Designing a minibinder against a Bacillales acyl carrier protein

The target was an acyl carrier protein from Bacillales, a member of the family of small helical proteins that hold acyl intermediates during biosynthesis.

Target sequence: MNETIINEIKNTLMELKVLNLRIDEINPEQEIIYYGIQSVHFIQLIVKLETKYNIEFDDEVLHINKLSTVNKIAMYIEKKLDGENSIQIS

Starting minibinder, 87 residues: MEEEEDEEDEIDVEEFAFLFLELFKDFYGDDGIDEEDLKEAYSFAKYIFKNAKNDEERIILLIRFLRLARRGPKRGKRIVPILKKLR

Backbone model:
Amino acid sequence: MNETIINEIKNTLMELKVLNLRIDEINPEQEIIYYGIQSVHFIQLIVKLETKYNIEFDDEVLHINKLSTVNKIAMYIEKKLDGENSIQIS
Amino acid sequence: MEEEEDEEDEIDVEEFAFLFLELFKDFYGDDGIDEEDLKEAYSFAKYIFKNAKNDEERIILLIRFLRLARRGPKRGKRIVPILKKLR
Repeated sequence: MNETIINEIKNTLMELKVLNLRIDEINPEQEIIYYGIQSVHFIQLIVKLETKYNIEFDDEVLHINKLSTVNKIAMYIEKKLDGENSIQIS
Repeated sequence: MEEEEDEEDEIDVEEFAFLFLELFKDFYGDDGIDEEDLKEAYSFAKYIFKNAKNDEERIILLIRFLRLARRGPKRGKRIVPILKKLR
């Protein structure tokens, strides 16, 4: 699990300024909807992460139910970054 | 009534359009964005909201068009005429 990516996602959640959260209150295994994240906040989160990492999330994972936790988002980002280094793997 | 028990179906059209506008402005800052451009972006967001069947599709469409805006003009060229053509 990449702690740098996890921390960046937590920081991005704090940037939304729609949640009254401290970064240590964000459990990477907890569904983000638990914290009051709704579809509009999810959109903001994804767009910001795409900009920060210069990646594009696949349409099929653009569901709050699929990328429902900080861990899942972090794993997806890590895979995208690794995949760009070794995309020959199918 | 309890026919529409979609716990995630909470996007209001005005919130959706305002969110698009805020994210759209973030790409340009002061470069090439005026009130006419903002009105067209707002109108376009409402259009895609009404054409999408649910919040899932609204998210996908919104992100796709924001990516288009991000890749668009590099030197303050306006993306709004492109958004008009997509309607």

The site lay along the target's helical stretch around V40, I43 and V47, and extended past E50 and D59 to L62 and H63. The starting binder addressed it with helices 1 and 3. All structures and binding effects were computed, and none was measured. Each round made substitutions in the incumbent, the best design up to that point.

1. I59->Y with L62->Y gave a large predicted loss. Binder I59 had rested against target S39, F42 and I43, and binder L62 against I43. The variant could not be placed reliably, so its contacts were unknown, but the two bulky rings may have overfilled this part of the interface.

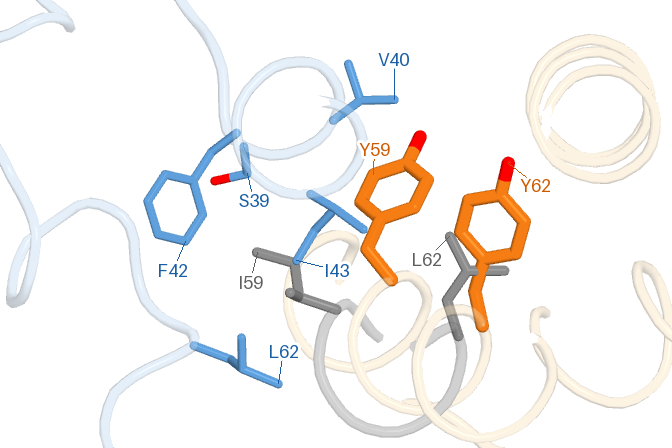
Binder I59->Y and L62->Y near target S39, F42 and I43, with old side chains gray, new ones orange and target residues blue. The close-ups each come from a single predicted structure, whose polar contacts are dashed; the text counts only contacts that most of the models share.

2. E15->Q with L62->A raised predicted affinity, and this became the incumbent. Binder position 15 made no stable contact either way, while A62 still reached target I43. Binder F16 now met target V40 and I43, and binder D26 paired with target K48. Binder I11 left target S39 and V40, and binder R67 lost its salt bridge to target D59. The smaller side chain may have let the helices settle differently, though neither substitution was tested alone.

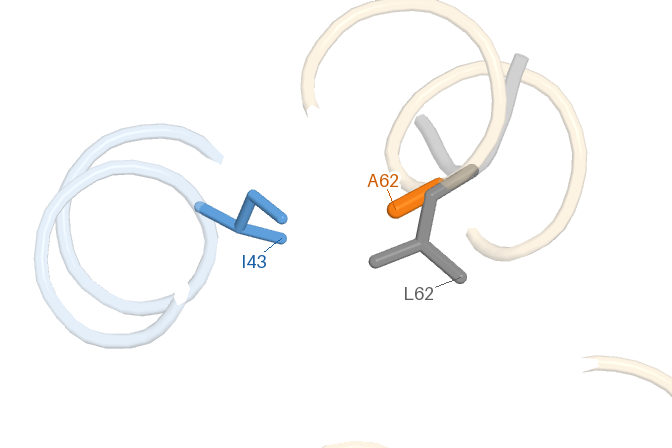
Binder L62->A beside target I43.

3. D55->A with E56->I was predicted to be neutral, and the incumbent stayed. Binder A55 lost the aspartate's hydrogen bond to target S39. Binder I56 still leaned on target H63 but could not hydrogen-bond to it, and binder R71 lost its salt bridge to target E56. These polar links seemed dispensable, perhaps because water could replace them.

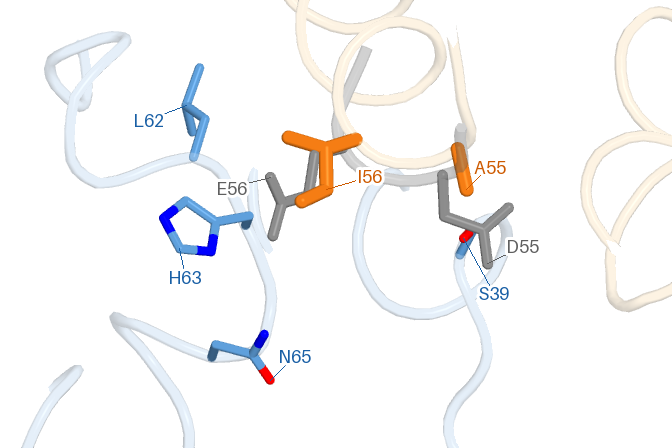
Binder E56->I and D55->A near target S39 and H63.

4. F16->L, L23->N, I60->T and R70->M together were expected to hurt. The first three reduced hydrophobic contacts to grazes: binder 16 had covered target V40 and I43, 23 had covered Q44 and V47, and 60 had covered D59 and L62. Binder M70 lost the hydrogen bond to target T51, and F27 left target V47. New contacts from binder D9 and I11 to target S39 apparently did not compensate.

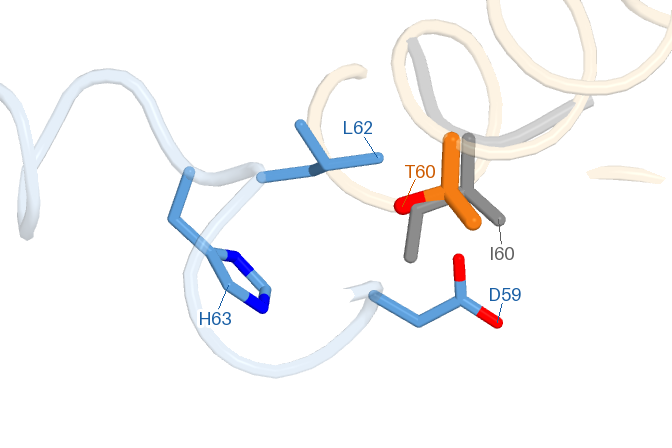
Binder I60->T beside target D59, L62 and H63.

5. With F27->W and A62->H, predicted affinity fell. Binder W27 kept the contact with target V47 and added a hydrogen bond to T51, H62 still touched target I43, and binder R70 gained a salt bridge to target E50. The contacts did not explain the loss, though a polar ring against I43 might have been costly to bury.

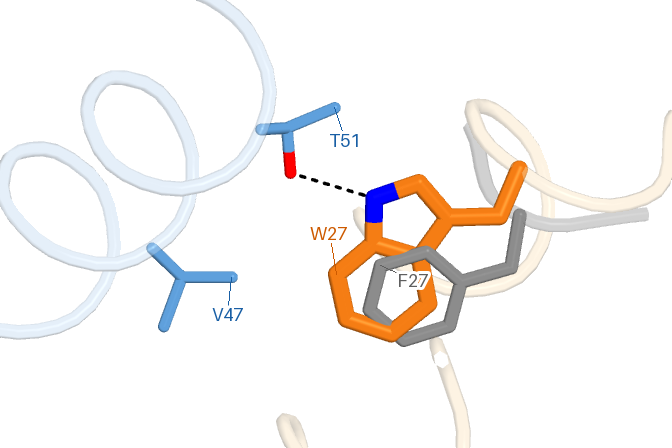
Binder F27->W beside target V47 and T51.

6. L19->S, E56->T, I60->H and R64->F produced a steep predicted loss. Binder L19 had spanned target V40, I43 and Q44, whereas serine only brushed V40, and F64 forfeited the salt bridge to target D59. Binder T56 preserved the interactions with target H63, H60 added backbone hydrogen bonds to target D59 and L62, and R70 paired with target E50. The new polar contacts seemingly could not offset the lost packing and the bridge to D59.

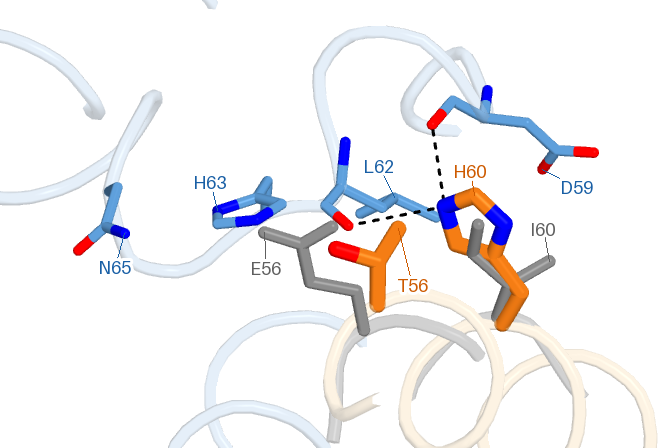
Binder I60->H and E56->T near target D59, L62 and H63.

7. R64->S with R67->K was predicted to be strongly deleterious. Binder R64 had paired with target D59, while R67 had paired with target E50, lain against E56 and hydrogen-bonded to the F57 backbone. No trustworthy complex emerged. Serine has no charge and lysine lacks arginine's broad hydrogen-bonding group, so the grip on this acidic patch probably weakened.

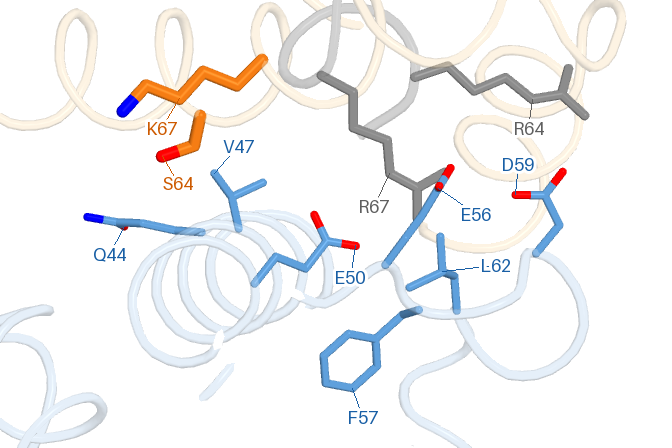
Binder R67->K and R64->S near target E50, E56, F57 and D59.

8. I63->L with R64->M sent predicted affinity sharply down. Binder I63 had nestled among target I46, V47 and L62, and the variant's position on the target was uncertain. Leucine's different branching may have fitted poorly, but methionine also removed the charge facing target D59, a change common to rounds 6 and 7.

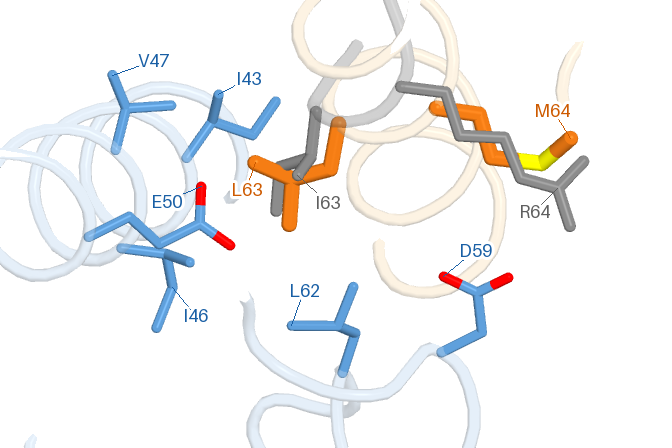
Binder I63->L and R64->M near target I46, V47, D59 and L62.

9. I59->L with A62->H was expected to hurt badly. The modelled binding mode was too doubtful to read. The original residues had both touched target I43, with binder I59 also reaching S39 and F42. Histidine had accompanied a milder loss in round 5, hinting that the shape of residue 59 mattered too.

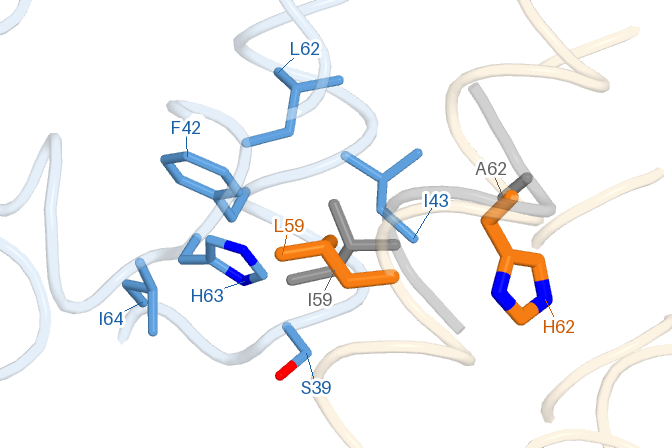
Binder I59->L and A62->H near target S39, F42 and I43.

10. F16->N with R70->V lowered predicted affinity. Asparagine merely skimmed target V40, where the ring had covered V40 and I43, and valine could not hydrogen-bond to target T51. Binder L19 also lost target I43 and D26 lost target K48, although binder I59 gained target L62. Helix 1 appeared to have loosened.

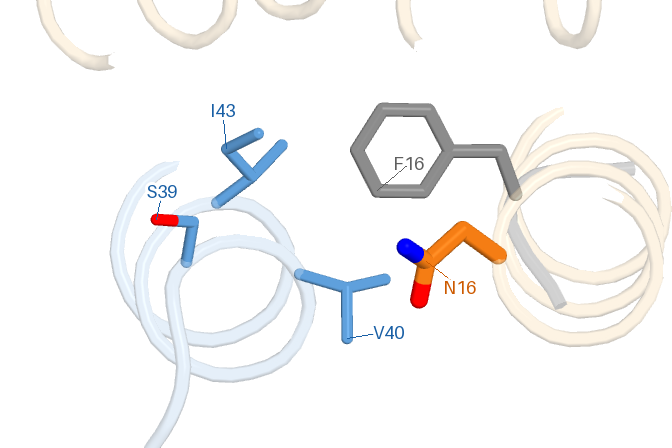
Binder F16->N near target S39, V40 and I43.

11. F16->K with A62->L brought a predicted loss. Binder L62 touched target I43 as alanine had, but K16 made only glancing contact with target Q38 and V40. Binder L19 came away from target I43 and Q44, and the bridge from binder D26 to target K48 broke. A charged chain was presumably poor cover for the hydrophobic patch, though restoring leucine may have contributed.

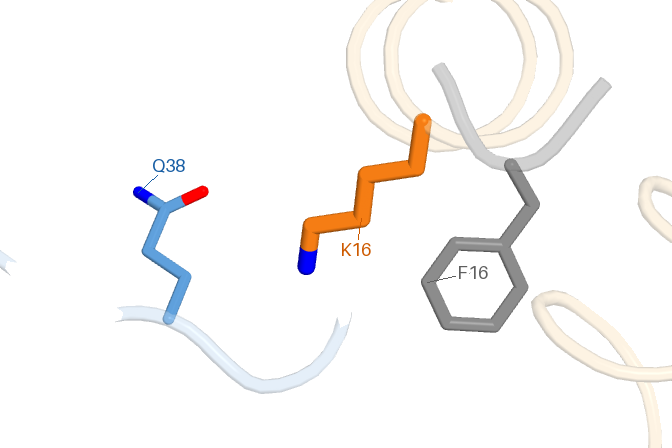
Binder F16->K near target Q38, with the old binder laid onto the new pose.

12. L19->F with D26->E was predicted to be deleterious. Binder E26 maintained the salt bridge to target K48, while F19 kept target V40 and Q44 but lost I43. The ring may have been too large to sit where leucine had.

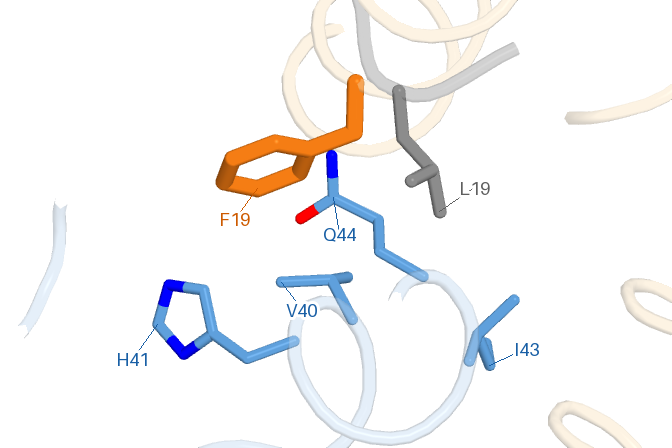
Binder L19->F near target V40, I43 and Q44.

13. F16->Y with E22->S gave a predicted gain and became the incumbent. Binder Y16 retained the ring's contacts with target V40 and I43, and S22 lightly touched target Q44, where glutamate had had no consistent partner. Such small differences did not explain the gain, but it fitted a preference for an aromatic residue at 16.

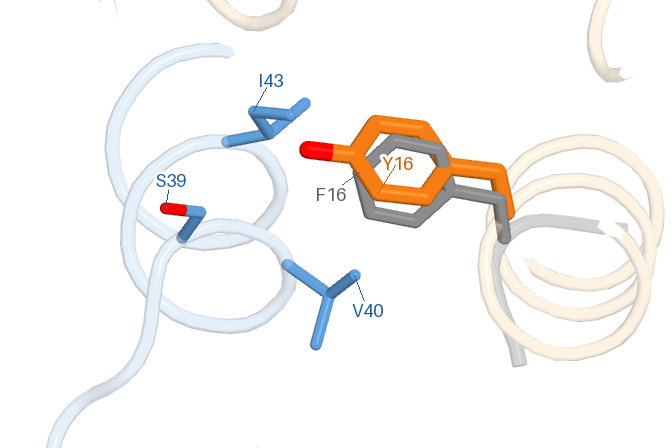
Binder F16->Y near target S39, V40 and I43.

14. L19->F, D55->T, I63->Q and R70->Q caused a heavy predicted loss. The model found no dependable arrangement of the chains. Binder I63 had been lying against target I43, I46 and L62, an unwelcoming place for a polar amide. However, the contacts of binder L19, and the hydrogen bonds from D55 to target S39 and R70 to target T51, were also at stake.

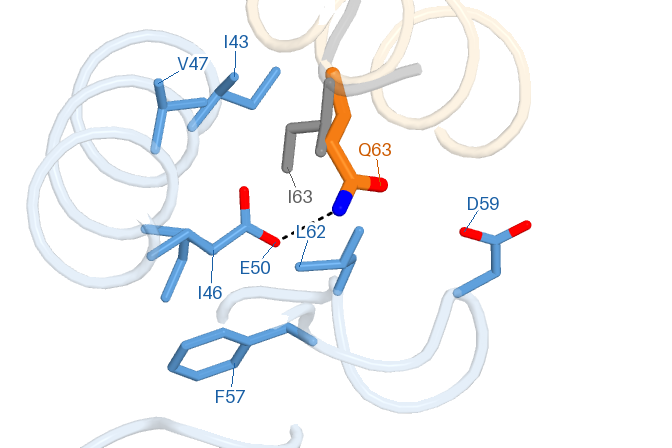
Binder I63->Q near target I43, I46 and L62.

15. With L19->K, D55->E, E56->D and I59->F, predicted affinity dropped steeply. No new contacts could be assigned with confidence. The acid swaps, facing target S39 and H63, were conservative and fell at positions that had tolerated change in round 3. Likelier causes were a charge beside target V40 and I43, and a ring crowding target F42 and I43.

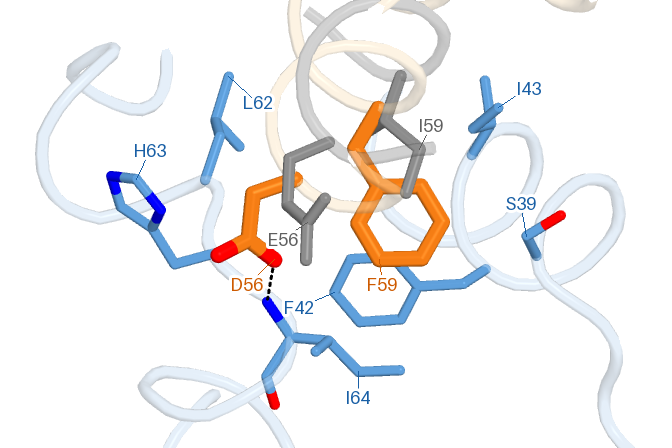
Binder I59->F and E56->D near target S39, F42, I43 and H63.

16. L19->A, D26->E, I33->V and L68->A were expected to help, and were kept. Binder A19 touched only target Q44, giving up V40 and I43, while binder I59 gained target L62. Binder E26 held the bridge to target K48 despite approaching the like-charged target E15. Binder positions 33 and 68 had no lasting target contact before or after. Since D26->E also appeared in round 12, the contrast suggested that alanine suited 19 better than phenylalanine, although no substitution here was isolated.

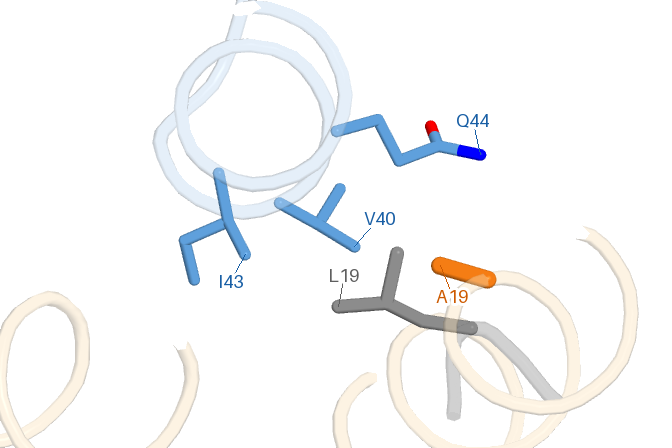
Binder L19->A near target V40, I43 and Q44.

The best design came from round 16 and also carried the substitutions of rounds 2 and 13. Its predicted affinity was far above the start's, and its modelled interface was confident.

Final sequence: MEEEEDEEDEIDVEQYAFAFLSLFKEFYGDDGVDEEDLKEAYSFAKYIFKNAKNDEERIILAIRFLRAARRGPKRGKRIVPILKKLR

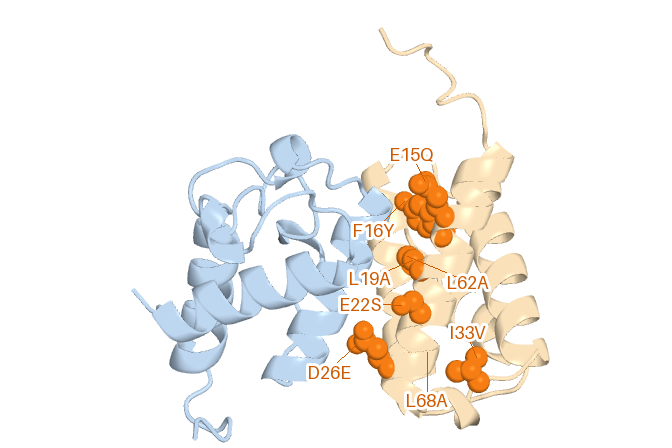
The final complex, with the target pale blue, the binder pale orange and side chains that differ from the start as orange spheres.

The predictions favored well-fitted hydrophobic cover for target V40, F42, I43, I46, V47 and L62. On the binder, that meant an aromatic ring at 16, isoleucines at 59, 60 and 63, L23 and F27 over target V47, and small alanines at 19 and 62. Around this core they favored binder R64 and R67 against target D59, E50 and E56, an acid at 26 facing target K48, and R70 near target T51, while the hydrogen bonds from binder 55 and 56 looked optional. With the caveat that substitutions always came in groups, the predictions argued against bulky rings at binder 19, 59 or 62, charged or strongly polar side chains over the hydrophobic core, and removing the positive charge at 64.